The target was a bacterial Dabb family protein.

Target sequence: MLSHIVVFWLKDDLSDAQRSAFRKGLESLKAIESTRGVYIGAPAKTGDRPVIDKSYSIALTVLFETVPDLDAYQVHPVHQSFVKQFGPYWSQVLIYDYE

Starting minibinder sequence: QLRVSRQARSAAVRFARANGVDFSEEDFGNPRAVRRLADFVERYVLAVFGGDEDEAREFLRQIAENYDLRTPEETAIQIAAIFDI

The two are predicted to dock like this:
Amino acid sequence: MLSHIVVFWLKDDLSDAQRSAFRKGLESLKAIESTRGVYIGAPAKTGDRPVIDKSYSIALTVLFETVPDLDAYQVHPVHQSFVKQFGPYWSQVLIYDYE
Amino acid sequence: QLRVSRQARSAAVRFARANGVDFSEEDFGNPRAVRRLADFVERYVLAVFGGDEDEAREFLRQIAENYDLRTPEETAIQIAAIFDI
Repeated sequence: MLSHIVVFWLKDDLSDAQRSAFRKGLESLKAIESTRGVYIGAPAKTGDRPVIDKSYSIALTVLFETVPDLDAYQVHPVHQSFVKQFGPYWSQVLIYDYE
Repeated sequence: QLRVSRQARSAAVRFARANGVDFSEEDFGNPRAVRRLADFVERYVLAVFGGDEDEAREFLRQIAENYDLRTPEETAIQIAAIFDI
């Protein structure tokens, strides 16, 4: 099982409507059949500790069985449409792939 | 020399793999290899925008502005990284 973790910092000047649209756009990735799970969330209210980084805006977790499944996701029309529309919305992104 | 982060460069290599483009971490030191990747990325974006050159150019411009990038090659690498999400 391959975990693909994407942590987004959205631009400071986005409206609430734009932030909501970004979240809904991430939800559309659930339609991509090569994934085994797609999970979206904001920093959780788990308490404040120095080791917990809550500075990001929203995170995406995508699970795959294989690297070819991740590659299919990356080039999928739904994914391309998301990036086309929302790629300009973030100012920073970090990606962690682990298995 | 390049303004793109180490993470963005690694994401661009993964993007290249997913698209069958021969490009590795060592190739960032080779300007001809970087230009070939940039050519592919620019065509990729144009196809994503259905051949609309004005929209594709505006997307490239927005990304270059968002990341304060100086060259088309830097912009292409960053766009490849953006599509790795």

All structures and outcomes described here were predicted by a model, and none was measured.

The first variant carried F59W, in binder helix 4, where the phenylalanine lay against the target's V83, K84 and P88. The predicted verdict against the starting design was neutral, so the start remained the incumbent. Tryptophan kept those contacts and added a hydrogen bond to the backbone of target K84. This surface apparently accepted either aromatic ring, with little reward for the extra bond.

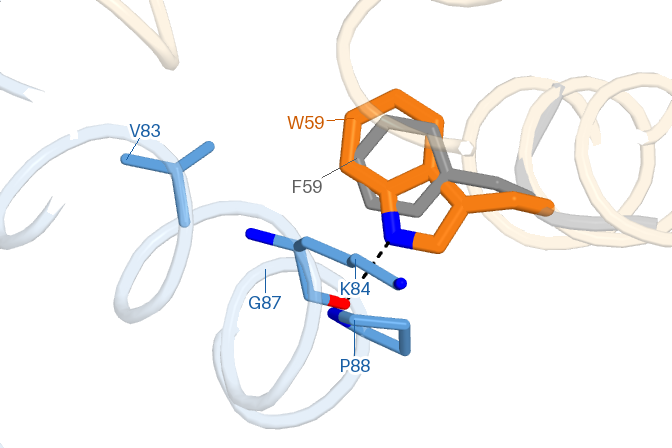
F59W, with the old side chain in gray, the new one in orange, and target residues V83, K84, G87 and P88 in blue. Only one of the repeated predictions is pictured each time, with dashes for its possible hydrogen bonds; the text goes by what most predictions agree on, which may be fewer bonds.

R17E reversed the charge of a helix 1 arginine that formed a salt bridge with target D71. For binding, the change was predicted to be harmful, and it was dropped. The glutamate found no lasting partner, probably because an acid could not pair with the aspartate and might be repelled by it.

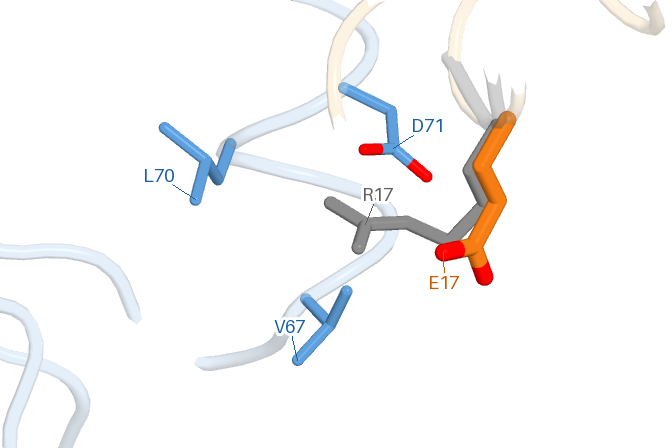
R17E, shown with target V67, L70 and D71.

Y67W replaced a helix 4 tyrosine that hydrogen-bonded to the target's W90 and rested on its S91. Carrying it, the binder was essentially unchanged in modelled binding, and the incumbent stayed. The tryptophan lay against both residues without the hydrogen bond, so broader packing may have offset the lost polar contact.

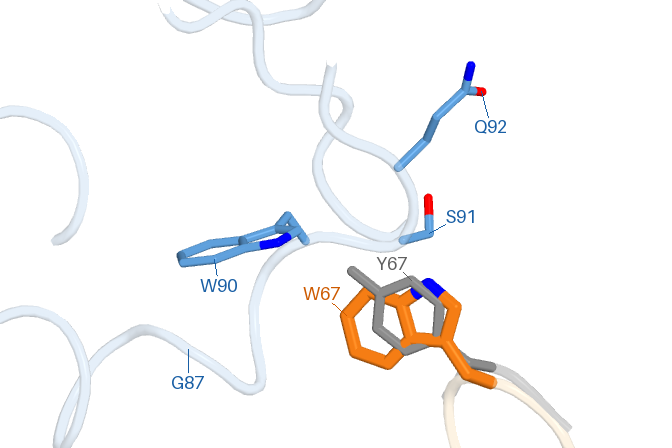
Y67W, shown with target G87, W90, S91 and Q92.

V48F and Q62W came together. Binder V48, in helix 3, sat against target Q80 and K84, while binder Q62, in helix 4, touched target P88. With both applied, predicted binding weakened greatly, and the pair was discarded. The binder could no longer be placed reliably on the target. Crowding by the larger rings was plausible, but neither change could be blamed individually.

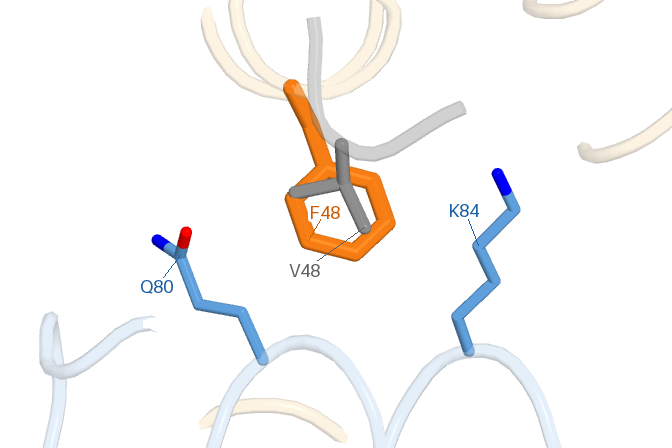
V48F, shown with target Q80 and K84.

I85V shortened the binder's C-terminal residue, whose side chain nestled among target V6, F8, H79, F82, V83 and W90 while its backbone hydrogen-bonded to target H4 and Y73. The variant showed a gain in predicted affinity and became the incumbent. Valine kept the backbone bonds but packed only against target V6, F8 and W90. The contacts alone did not explain the gain, though the smaller group may have fitted with less strain.

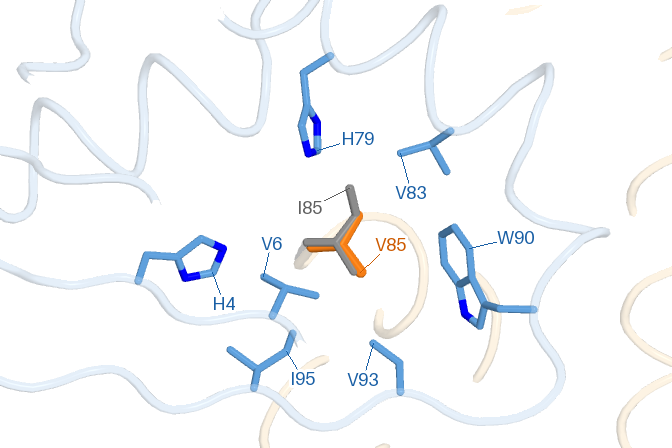
I85V, shown with target H4, V6, H79, V83, W90, V93 and I95.

V85Y put an aromatic ring where that valine met target V6, F8 and W90. The computed verdict was a large loss, and valine stayed. Tyrosine lay against target W90, V93 and I95, giving up V6, F8 and the backbone bond to Y73. Elsewhere, binder Q7 reached target L94 and I95, while binder D84 left I95. The ring was probably too large for the recess that had held valine and isoleucine.

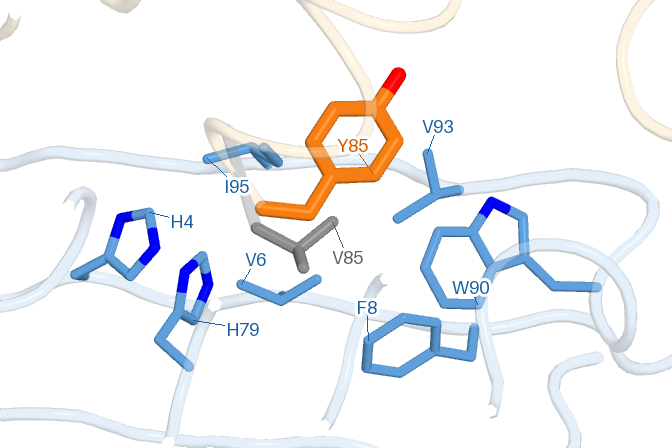
V85Y, shown with target H4, V6, F8, H79, W90, V93 and I95.

F59I substituted a branched aliphatic side chain for the ring, which in this incumbent touched target K84 and P88. It was predicted to be very harmful to binding and was rejected. Isoleucine made no stable contact, and the binder's I63 and N66 both lost hold of target P88. Hydrophobicity alone seemed insufficient without the reach and flat face of a ring.

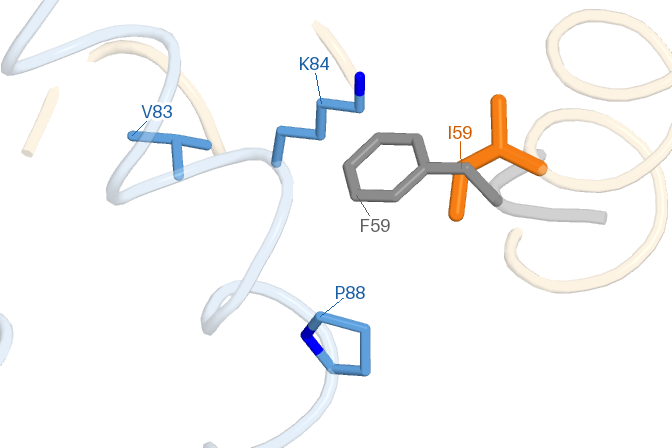
F59I, shown with target V83, K84 and P88.

I82H changed a helix 5 residue that leaned on target W90. With histidine there, the binder was improved in predicted binding, and this variant, which also held I85V, became the incumbent. The histidine packed against target G87 and W90 and hydrogen-bonded to both, at G87 through the backbone. Binder F59 also regained target V83, and binder Y67 regained target S91. The likely advantage was a compact ring able to pack and satisfy polar partners at once.

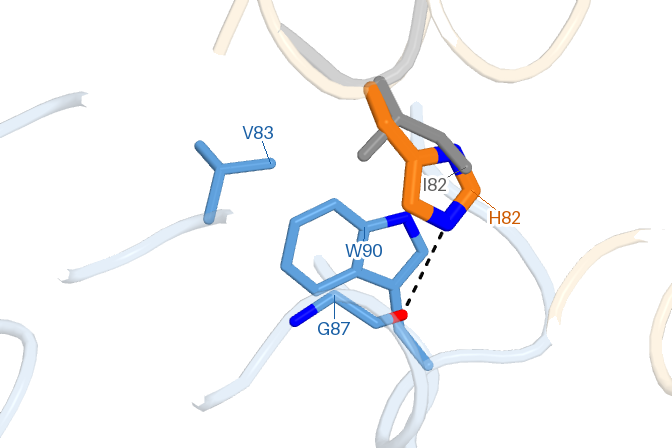
I82H, shown with target V83, G87 and W90.

R17K and H82F altered both the arginine paired with target D71 and the histidine bonded to target G87 and W90. When they were applied, modelled binding weakened sharply, and neither was kept. Lysine did not sustain the salt bridge despite its charge, and phenylalanine preserved the packing without the hydrogen bonds. Binder F59 also slipped off target V83, and binder N66 lost its bond to target K11. Either change could have contributed, since each removed a polar link.

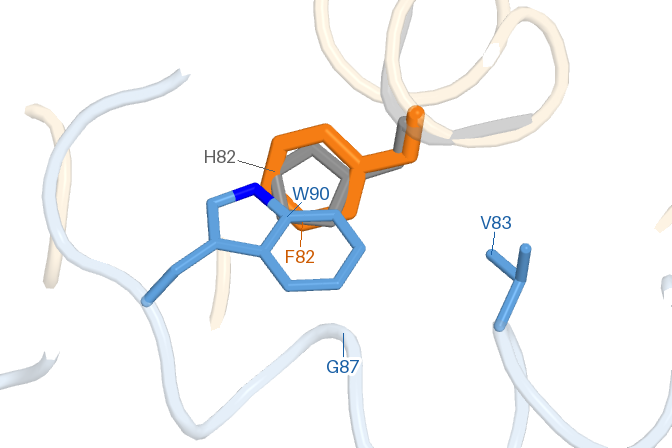
H82F, shown with target V83, G87 and W90.

N19F, at a helix 1 position that only grazed target Q74 and V75, was combined with F59E, at the ring covering target V83, K84 and P88. Compared with the incumbent, the variant showed a large loss of predicted affinity and was set aside. Binder F19 packed against target Q74 and V75, and binder E59 formed a salt bridge with target K11, but helix 3 lost contacts with target Q80 and K84. Removing the ring was the likelier cause given F59I, although the changes were not separated.

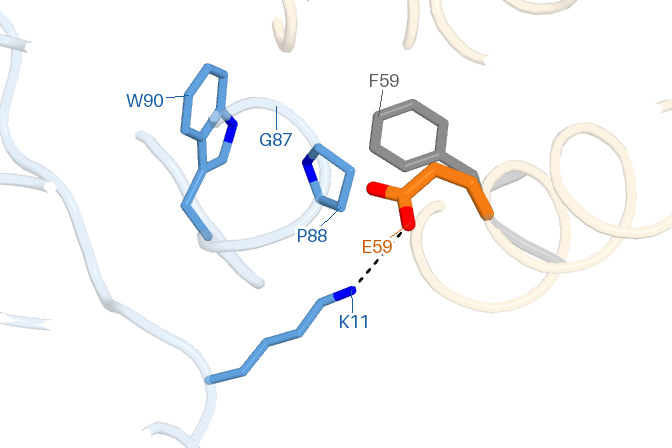
F59E, with the old binder laid onto the new pose beside target K11, G87, P88 and W90.

F59E was then paired with H82V, replacing the ring on target V83, K84 and P88 along with the histidine on target G87 and W90. The predicted verdict was a large loss, leaving the incumbent in place. Binder E59 paired with target K11, and binder V82 met target V93 in a shifted pose that gave up contacts with target D71 and Q80. The new salt bridge apparently could not make up for what the two rings had supplied.

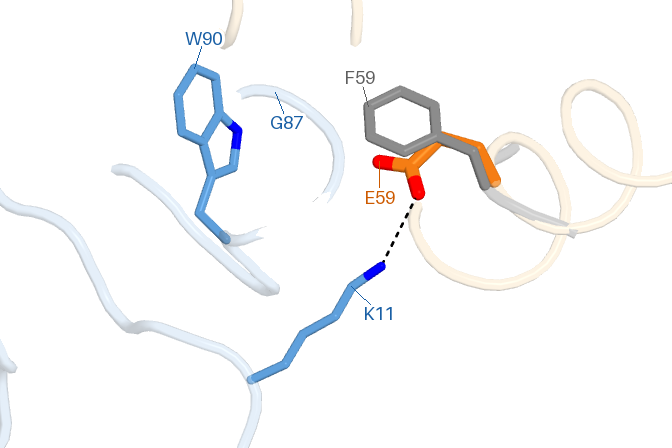
F59E, with the old binder laid onto the new pose beside target K11, G87 and W90.

Y44F removed only the hydroxyl from a helix 3 tyrosine that packed against target Q80 and hydrogen-bonded to it. For computed binding this was severely harmful, and tyrosine was retained. The pose moved, taking the ring to target V83 and K84 and the binder's V48 and F49 to target P88. A salt bridge between binder R14 and target D97 also broke. The hydroxyl probably helped fix the register of the whole interface.

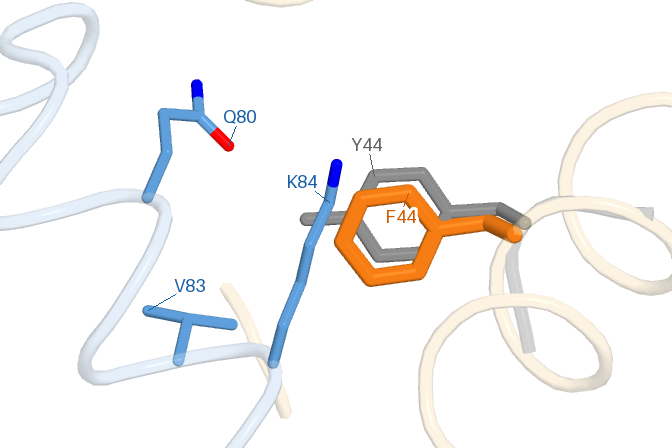
Y44F, with the old binder laid onto the new pose beside target Q80, V83 and K84.

Y67F and D84A were made together. By then binder Y67 only rested on target S91, while binder D84, in helix 5, hydrogen-bonded to target Q74 and touched target I95. Carrying both changes, the binder was improved in modelled binding and took over as incumbent. Its F67 spread across target W90, S91 and Q92, its A84 made only glancing contact, and its N66 lost the bond to target K11. Better ring packing or the removal of an acid that was costly to bury could have helped, but neither change was tested alone.

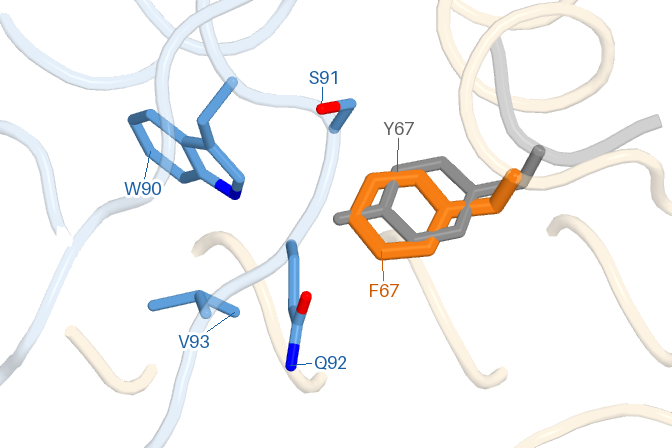
Y67F, shown with target W90, S91, Q92 and V93.

F59W was tried on this new background, where the phenylalanine still covered target V83, K84 and P88. Predicted binding persisted at about the same level, and the change was not adopted. Tryptophan again held the packing and bonded to the backbone of target K84, while binder N66 recovered its bond to target K11. Aromatic coverage seemed to matter more here than added hydrogen bonds.

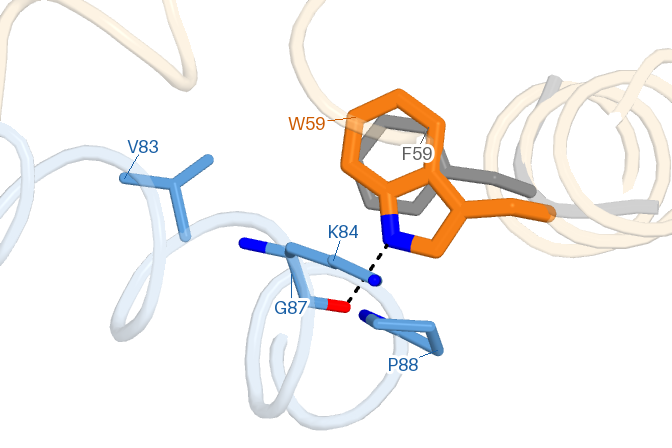
F59W, shown with target V83, K84, G87 and P88.

F49W enlarged a helix 3 ring lying on target K84, and the accompanying F59V shrank the residue on target V83, K84 and P88. Relative to the incumbent, the variant showed a steep loss of predicted affinity and went no further. No dependable bound arrangement emerged, so there were no contacts to interpret. Valine may have shared the shortcoming of isoleucine at position 59, while the effect of F49W remained unknown.

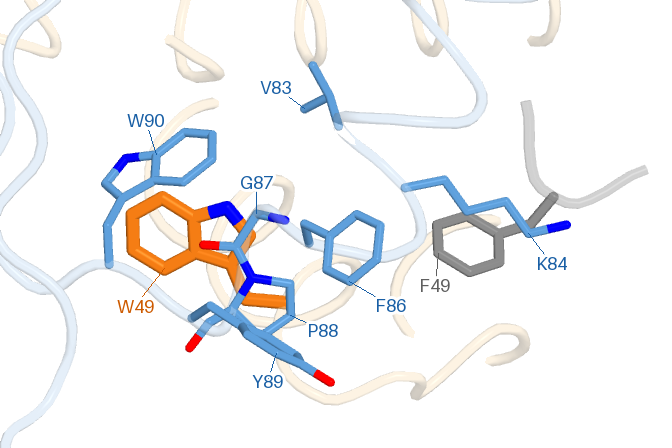
F49W, with the variant laid onto the earlier design's pose near target V83, K84, P88 and W90.

F59R placed a long, positively charged side chain at the ring's site on target V83, K84 and P88. The modelled verdict was a large loss, and phenylalanine stayed. Arginine still touched target P88 and bonded to the backbone of target W90, but it left V83 and K84. A flexible cation was presumably a poor match for a largely nonpolar patch beside a lysine.

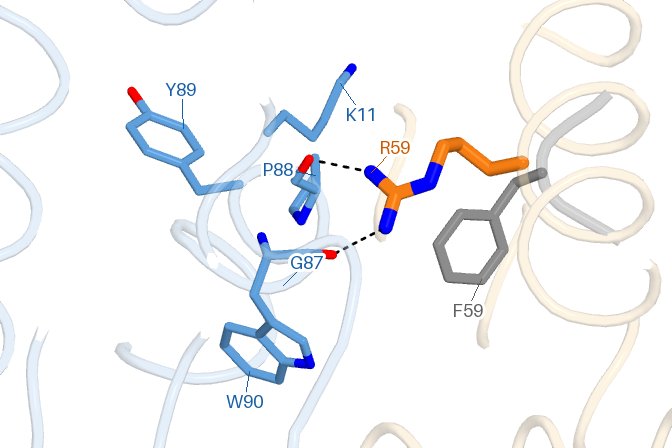
F59R, with the old binder laid onto the new pose beside target K11, G87, P88, Y89 and W90.

F15Y and I63M changed a helix 1 ring that just brushed target Q74 and a helix 4 residue seated on target G87. Together they were predicted to be harmful to binding, and both were dropped. Binder Y15 settled against target Q74, and binder M63 moved to target P88. Meanwhile the binder's F59, N66 and F67 lost packing with the target's V83, K11 and Q92, respectively. This suggested a disturbed seating of helix 4, without showing which change caused it.

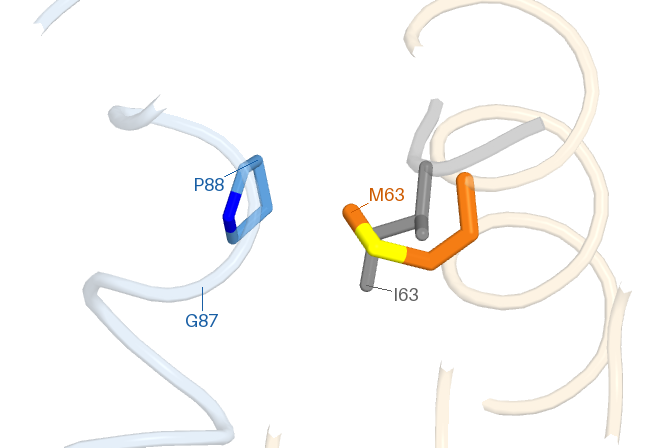
I63M, shown with target G87 and P88.

N66V replaced a helix 4 asparagine that touched target K11 and hydrogen-bonded to the backbone of target P88. With valine, the binder was about unchanged in predicted binding, so the incumbent stood. The new side chain packed against target K11 and S91, perhaps trading the hydrogen bond for packing of similar worth.

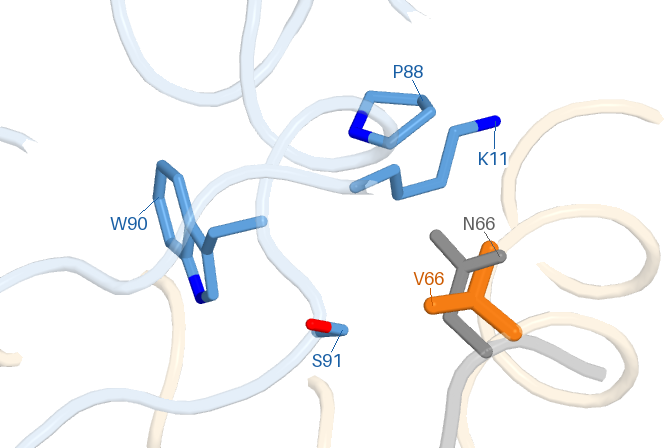
N66V, shown with target K11, P88, W90 and S91.

F67D put a short acid in place of the ring spanning target W90, S91 and Q92. When it was applied, computed binding weakened, and the change was rejected. Aspartate scarcely reached target S91, although binder N66 regained its bond to target K11. The lost ring packing was the likely cause, consistent with tyrosine, tryptophan and phenylalanine all having been accommodated here.

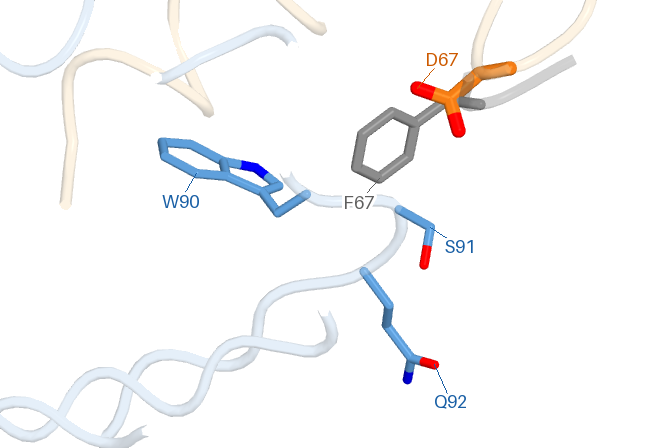
F67D, shown with target W90, S91 and Q92.

The best design overall carried I85V, I82H, Y67F and D84A. It was predicted to bind far better than the start, with a confidently modelled interface.

Final sequence: QLRVSRQARSAAVRFARANGVDFSEEDFGNPRAVRRLADFVERYVLAVFGGDEDEAREFLRQIAENFDLRTPEETAIQIAAHFAV

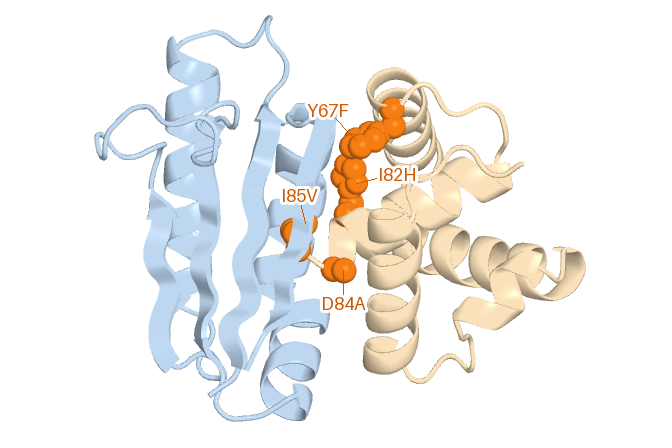
The whole final complex, with the target in pale blue, the binder in pale orange, and side chains that differ from the start as orange spheres.

The predictions favored a binder with an aromatic ring at position 59, either phenylalanine or tryptophan, over target V83, K84 and P88, and another at 67 beside target W90 and S91. At binder position 85 they preferred a small branched residue, valine over isoleucine, tucked against target V6, F8 and W90 with its backbone bonded to target H4 and Y73. The favored polar anchors were binder Y44 for target Q80, binder H82 for target G87 and W90, and binder R17 for target D71. Binder position 66 accepted asparagine or valine, and alanine served at 84, at least alongside F67.

The changes to avoid, on these predictions, were aliphatic or charged residues at binder position 59, acids at 17 or 67, a ring as bulky as tyrosine at 85, and removal of the Y44 hydroxyl. Replacing binder H82 or enlarging V48 and Q62 also looked unfavorable, though only in combined changes. New contacts were generally a poor trade when they came at the cost of the aromatic packing or the polar anchors.